The target is a DUF2118 domain-containing protein from Thermoprotei.

Target sequence: MVLRMSETNPYNYPQIYVEEDKDKIDPGSKVIFEKNDRTFCLVKYDREEVFKGNVVKRLFASKPYETAYEEIVDLEKAEITKSFIVYAPKRKTYILVEKGSNVQLLDIVGLKIFLAIEEGDRVKEGDIIGYQVTGKFEVRNIISNGEGVVAYIGTVFEEIQHYIVVLVGEENVREINVTEC

Starting minibinder sequence: FNFTLPDDASEEDKKIAEEILSIVFGLDKENGKNRKVTREEFEEAIKGFELSPTLEKGVDNLFQ

This is the structural model for those sequences.
């Protein structure tokens, strides 16, 4: 275990791991690998050690959380293009979403946005999912026009706040157990 | 939630308004869909603030 500042606990923050080729993962980075028996291990990547004595089905590489939407979502088709695992800090669970899943995208843009949802939350059409504060300090509800489980909340870095929320149907969401190995 | 400030509000009032809104929205998120933020919870959370008359009017509107 690498020493970390006590005030910066990574399990207080969302994390994303995206399916990747064994040859494209940086040594020493965090990965989750899936064994043939459907168990999942979180390790620092060492290709020789990961494949030594293990039948590795898939590798999921740690990625910057905010911009991962660029790799995992076809925004035009609203479709997941790579399987990924998200760690939901409030629920302390890992969620696996498979490539090819159709999703609903919520595109939230405003001067000042306060999200009321987190990864793992269930959302129905008509739910309040956040609040927008205008330049005149007016508060406006942000209403979901989609439904599903929040699998990921991406951030588009701009002058104003911009979030991309990925909702997946409950049948496409799989909670998994991830152990440090 | 309803909140307003007059166009001529001071910069200090605007700064405090942002803090107050952040607090109420944080409580709302923590409580979730099944439990609304009460005025009592909110007032307890902001009791350390000294509110101008302008801000007091804005706060009164939050729970109308």
């Amino acid at each position: 275990m690498v020493l970390r500042m006590s005030e910066t606990n990574p399990y207080n923050y969302p994390q994303i791991y995206v399916e990747e080729d064994k040859d494209k993962i940086d040594p020493g980075s965090k990965v989750i690998f899936e064994k043939n028996d459907r168990t999942f291990c979180l390790v620092k990547y060492d290709r020789e050690e990961v494949f030594k004595g293990n039948v590795v089905k898939r590798l999921f590489a740690s990625k910057p959380y905010e911009t991962a939407y660029e790799e995992i979502v076809d925004l035009e088709k609203a479709e997941i293009t790579k399987s990924f695992i998200v760690y939901a800090p409030k629920r302390k669970t890992y969620i696996l979403v498979e490539k090819g899943s159709n999703v609903q995208l919520l595109d939230i843009v405003g001067l000042k946005i306060f999200l009321a949802i987190e990864e793992g939350d269930r959302v129905k059409e008509g739910d309040i999912i956040g609040y927008q504060v205008t330049g005149k300090f007016e508060v406006r509800n942000i209403i979901s026009n989609g439904e599903g489980v929040v699998a990921y909340i991406g951030t588009v870095f701009e002058e104003i706040q911009h979030y991309i929320v990925v909702l997946v149907g409950e049948e496409n969401v799989r909670e998994i157990n991830v152990t440090e190995c | 939630f309803n909140f307003t400030l007059p166009d001529d509000a001071s910069e200090e009032d605007k700064k405090i308004a942002e803090e107050i809104l952040s607090i109420v929205f944080g409580l709302d998120k923590e409580n979730g869909k099944n439990r609304k933020v009460t005025r009592e919870e909110f007032e307890e959370a902001i009791k350390g603030f000294e509110l101008s008359p302008t801000l007091e009017k804005g706060v009164d509107n939050l729970f109308q």

All structures and outcomes here come from computed predictions of the interface, not from measurements.

What does F1Y+L5A+K14M do to the starting binder, our first template, whose loop residue Phe1 rests on target Tyr131 while Leu5 in the loop and Lys14 in helix 1 lie against target Phe137? Predicted affinity decreases sharply, and the binder can no longer be placed with confidence. Shortening Leu5 may uncover Phe137, and a hydroxyl may suit position 1 poorly, but the mutations cannot be judged separately.

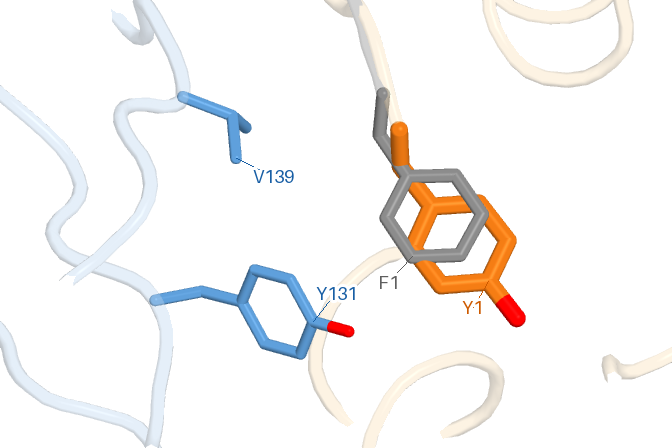
F1Y is shown near target Tyr131 and Val139, with the old side chain in gray, the new one in orange and target residues in blue. The close-ups each come from a single predicted structure, whose polar contacts are dashed; the text goes by what most predictions agree on, which may be fewer bonds.

How does the binder respond to F3Y, at a loop phenylalanine that touches target Phe137? This design is predicted to bind far more weakly, with no reliable arrangement on the target. Only a hydroxyl has been added, which suggests that the ring occupies a snug, nonpolar space where an extra polar group is costly.

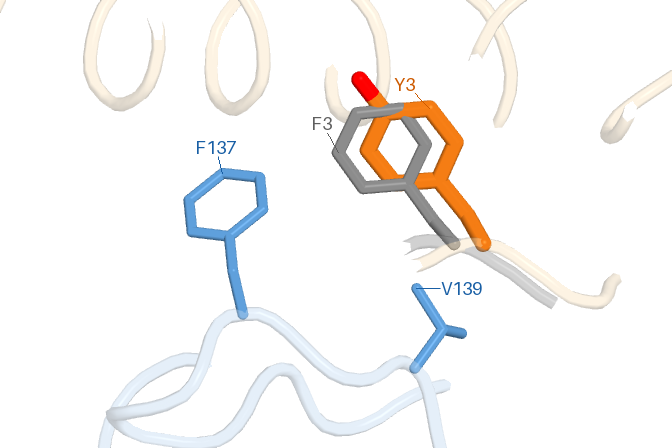
F3Y appears beside target Phe137 and Val139.

Binder Ser22, in helix 1, lies against target Phe114, so what follows from S22Y? The modelled interaction gets weaker. Tyr22 still touches Phe114 but finds no further partner, so it may add bulk without enough useful packing in return.

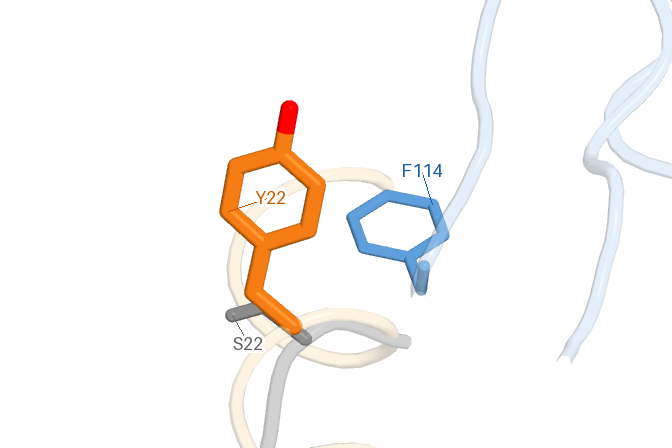
S22Y is shown with target Phe114.

What is the effect of F1S, which puts a small polar residue where the binder's first ring meets target Tyr131? The mutation is predicted to be very harmful, leaving the binder's position uncertain. Serine offers little nonpolar surface, and the likely inference is that Phe1 helps hold this end of the chain against the target.

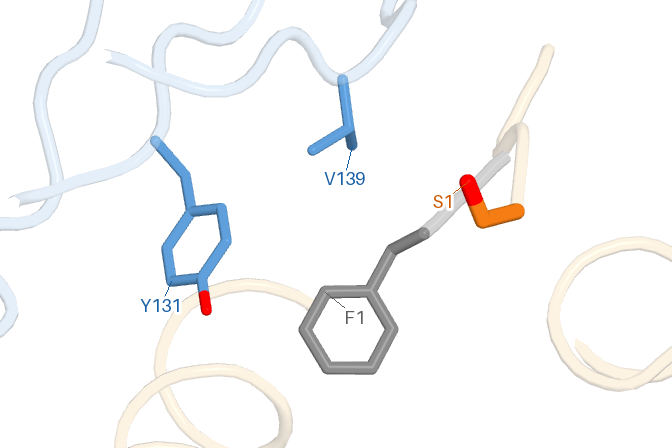
F1S is drawn next to target Tyr131 and Val139.

What happens with K33W, given that this loop lysine of the binder forms a salt bridge with target Asp127 and a hydrogen bond to the backbone of target Arg122? Predicted affinity falls steeply, and no dependable complex emerges. A rigid, uncharged indole is probably a poor substitute for a flexible chain whose amine can reach polar partners.

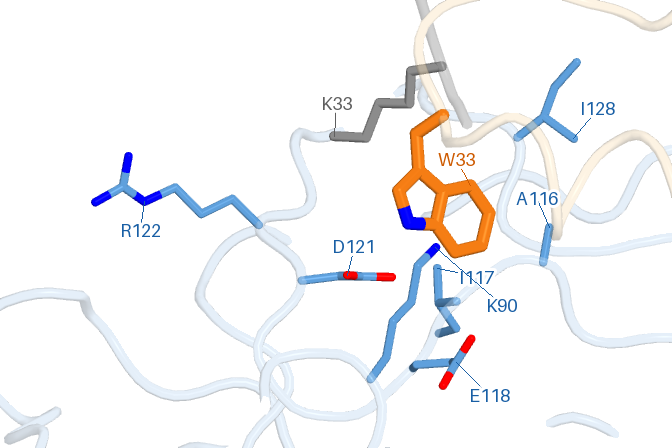
K33W is laid onto the template's pose, near target residues including Glu118, Arg122 and Ile128.

In binder helix 1, Ala17 touches target Phe137, Lys29 lies along target Ala116 and Glu118, and Glu30 grazes target Lys90; how does A17L+K29L+E30R fare? The modelled interaction gets much weaker, and the new contacts cannot be read reliably. Leu17 might crowd Phe137, Leu29 removes a positive charge near an acid, and Arg30 brings one near a lysine. Any of these could contribute.

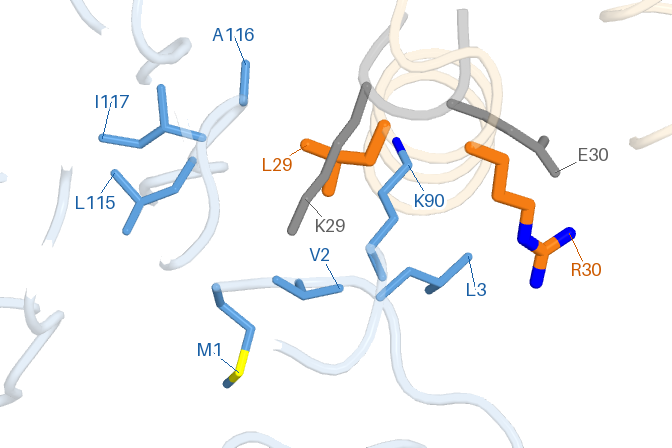
K29L+E30R is shown with target residues including Lys90, Leu115, Ala116 and Ile117.

What does S22W do at the binder's helix 1 serine that faces target Phe114? The design is predicted to bind more tightly and becomes the template. Trp22 spreads across target Lys112, Ile113, Phe114 and Val133. Elsewhere, binder Phe1 gains target Val139, and binder Lys29 reaches target Phe114 and hydrogen bonds to the backbone of target Leu115, while binder Lys33 loses its bond to target Arg122.

Since tyrosine was unfavorable here, an aromatic ring alone is not enough. The broader indole probably succeeds because it covers a patch spanning target strands, where tyrosine met only Phe114.

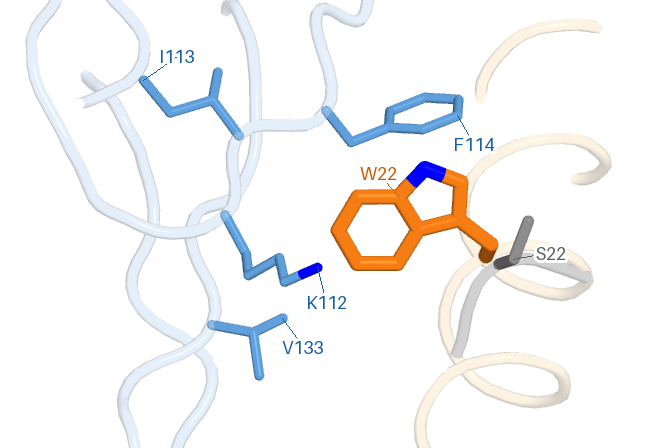
S22W appears with target Lys112, Ile113, Phe114 and Val133.

Binder Phe1 now touches target Tyr131 and Val139, while in helix 1 Gly26 brushes target Phe114 and Asp28 packs and hydrogen bonds with Tyr131; what comes of F1M+G26K+D28L? Predicted affinity decreases, so the template stays. Met1 keeps only Val139, Lys26 rests on Phe114, and Leu28 touches Tyr131 without a hydrogen bond. Binder Trp22 also loses target Lys112 and Val133, and binder Lys29 its bond to target Leu115. A looser hold on Tyr131 and a disturbed tryptophan plausibly outweigh the added packing, though no single mutation can be blamed.

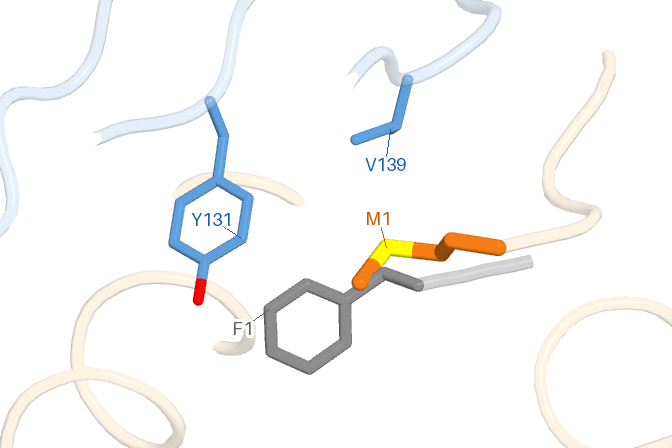
F1M is shown beside target Tyr131 and Val139.

What should we expect from T4S+G58A+D60E, when neither the binder's loop residue Thr4 nor Gly58 and Asp60 in helix 3 touch the target consistently? The modelled interaction gets stronger, and all three mutations join the template. Ser4 skims target Lys136, Phe137 and Glu138, while Ala58 and Glu60 stay out of contact. Target Lys136 now makes a backbone-to-backbone hydrogen bond with binder Leu5 and a salt bridge with binder Asp7.

Serine may let the loop settle closer, and alanine and glutamate generally favor helices more than glycine and aspartate do. Which effect matters is unresolved.

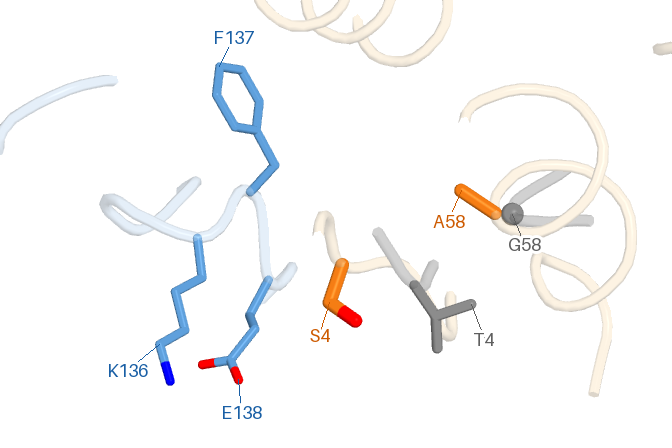
T4S+G58A is shown with target Lys136, Phe137 and Glu138.

How does D7A+A17V+F25L fare, where binder Asp7 pairs with target Lys136, Ala17 meets target Phe137, and Phe25 in helix 1 sits among target Phe114, Tyr131, Val133 and Val139? The design is predicted to bind much more weakly and has no trustworthy placement. Leucine may fill that hydrophobic patch less well than a flat ring. However, Ala7 also gives up a salt bridge, and branched Val17 may strain the helix.

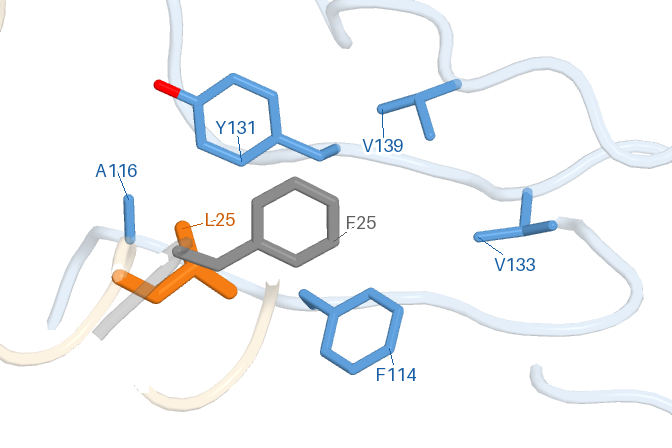
F25L is drawn among target Phe114, Ala116, Tyr131, Val133 and Val139.

Binder Ile20, Thr38 and Glu56 lie in helices 1, 2 and 3 with no lasting target contact, so what does I20L+T38V+E56Q change? Predicted affinity increases, making this design the template. The new residues also stay off the target. Binder Lys33 now rests on target Ile128 and hydrogen bonds to its backbone, giving up the salt bridge to target Asp127, and binder Lys29 loses its bond to target Leu115. The contacts do not readily explain the gain, though a shift in how the helices pack together is possible.

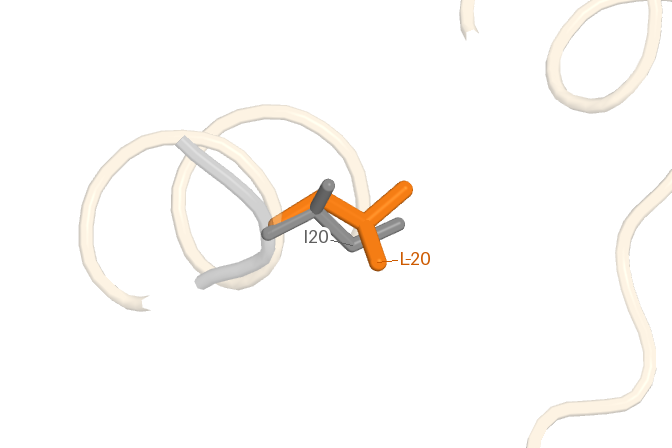
I20L is shown with no target residue near enough to draw.

What results from F1K+K29I+R35N, when binder Phe1 touches target Tyr131 and Val139, Lys29 lies across target Phe114 and Ala116 and forms a salt bridge with target Glu118, and Arg35 in helix 2 just reaches Tyr131? The combination is predicted to be severely harmful, and the binding geometry becomes unclear. Lys1 places a charge at a hydrophobic contact, while Ile29 cannot pair with Glu118. The result agrees with the earlier cost of losing Phe1 but does not isolate it.

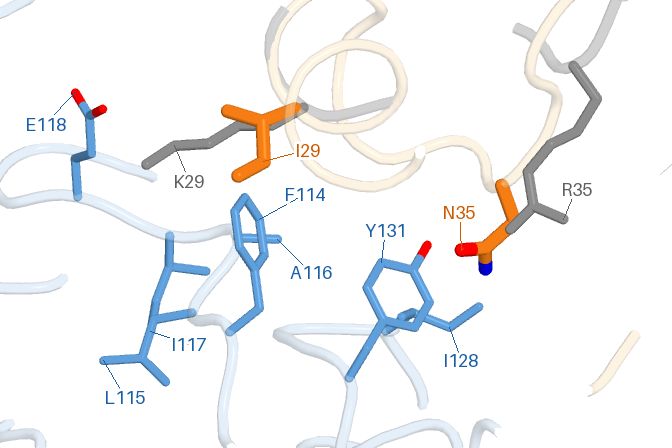
K29I+R35N is overlaid on the template's pose, with target residues including Phe114, Ala116, Glu118 and Tyr131.

With binder Lys14 against target Phe137, Asp28 hydrogen bonded to target Tyr131 and Arg35 at that tyrosine's edge, what does K14I+D28E+R35S do? The modelled interaction gets weaker. Ile14 still touches Phe137 and Glu28 keeps both the packing and the hydrogen bond with Tyr131, while Ser35 falls out of contact. Binder Lys29 regains its bond to target Leu115 as binder Lys33 loses its bond to target Ile128. With so much preserved, these contacts offer no clear cause.

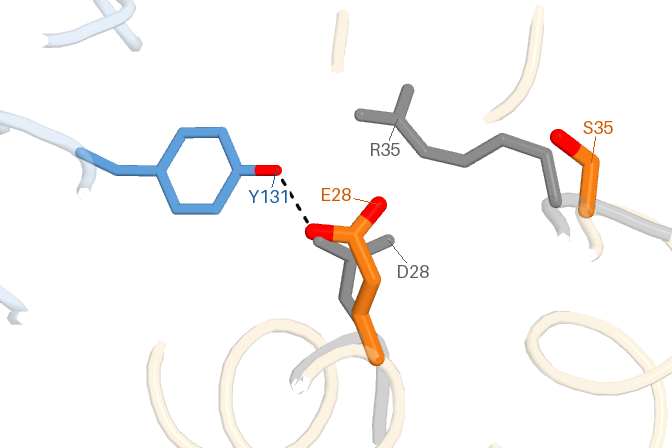
D28E+R35S appears with target Tyr131.

How does binder helix 1 take A17M+F25I+D28W, which alters the alanine on target Phe137, the ring among target Phe114, Tyr131, Val133 and Val139, and the aspartate bonded to Tyr131? Predicted affinity drops greatly, with no convincing docked structure. Ile25 may leave the central patch underfilled, while the larger Met17 and Trp28 may hold the helix away on either side.

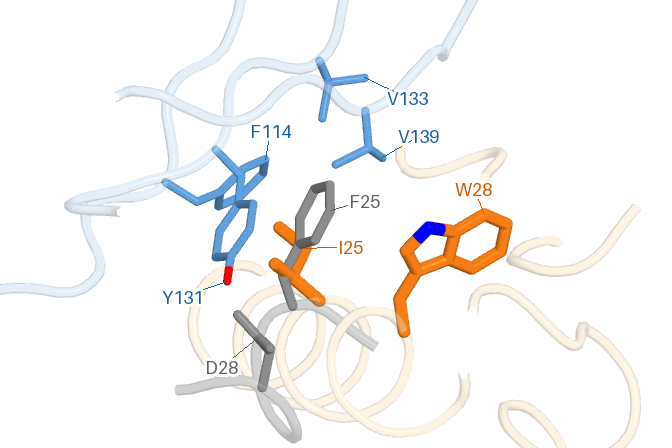
F25I+D28W is shown with target Phe114, Tyr131, Val133 and Val139.

What about F25V+K33W+R35I, with binder Phe25 in that same patch, Lys33 bonded to the backbone of target Ile128 and Arg35 lightly touching target Tyr131? This design is predicted to bind far more weakly, and its contacts are too uncertain to describe. K33W was very damaging alone in an earlier template and could account for the result, although the small Val25 probably sacrifices packing too.

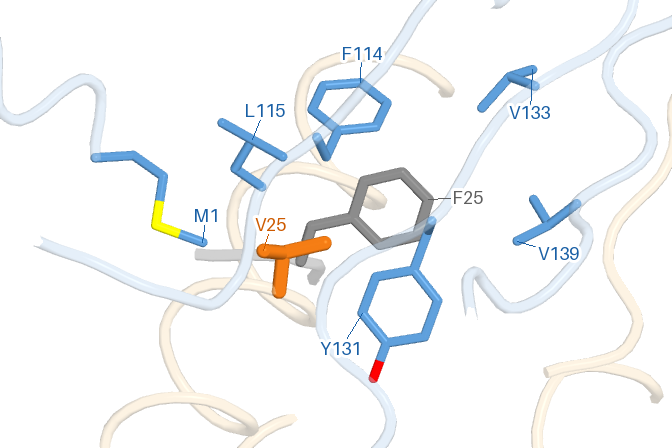
F25V is drawn with target residues including Phe114, Tyr131, Val133 and Val139.

Binder Asp7 forms a salt bridge with target Lys136, Glu18 in helix 1 forms another with target Lys112, and Phe25 fills the hydrophobic patch; what is the effect of D7E+E18M+F25V? The modelled interaction gets much weaker, and the binder finds no well-defined position. Met18 cannot keep its predecessor's charge pairing, Glu7 alters the reach of the other, and Val25 offers less surface. Every design replacing Phe25 fares badly, which suggests that the ring matters, but each also carries other mutations.

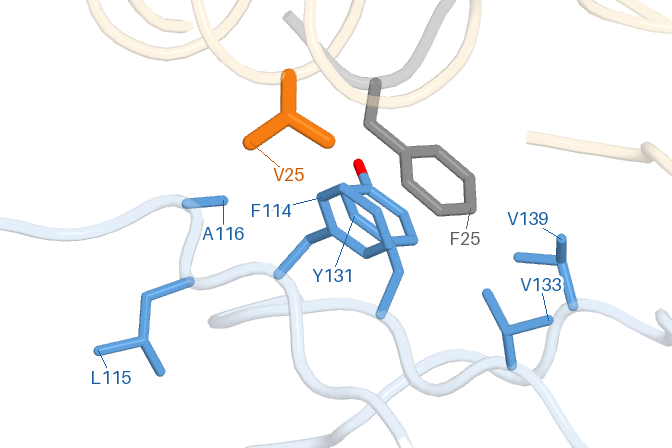
F25V appears near target Phe114, Leu115, Ala116, Tyr131, Val133 and Val139.

The best design overall carries T4S+I20L+S22W+T38V+E56Q+G58A+D60E and is predicted to bind far more tightly than the starting binder, with a confidently modelled interface.

Final sequence: FNFSLPDDASEEDKKIAEELLWIVFGLDKENGKNRKVVREEFEEAIKGFELSPTLQKAVENLFQ

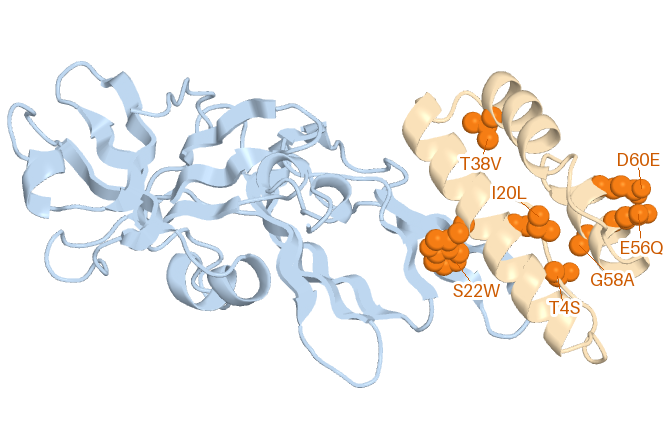
The whole final complex is shown with the target in pale blue, the binder in pale orange and side chains that differ from the start as orange spheres.

The predictions favor a binder that covers the target's hydrophobic strand surface with large aromatic side chains. In helix 1, Trp22 spans target Lys112, Ile113, Phe114 and Val133, and Phe25 sits among target Phe114, Tyr131, Val133 and Val139, supported by binder Leu21. The opening loop does best with Phe1 on target Tyr131 and Val139 and Phe3 on target Phe137, a ring that binder Leu5, Lys14 and Ala17 also surround. Single mutations support the choices at positions 1, 3 and 22, whereas the case for Phe25 rests on its contacts and on combined mutations.

Around this core, the favored design pairs binder Asp7 and Glu18 with target Lys136 and Lys112, and binder Lys29 with target Glu118. Binder Asp28 hydrogen bonds to target Tyr131, and binder Leu5 and Lys33 to the target backbone. Conservative changes away from the interface are also predicted to help, at least in groups. The predictions argue against serine at binder position 1, tyrosine at 3 or 22 and tryptophan at 33, and more tentatively against smaller aliphatic residues at 25 or removing the charged partners around the rim.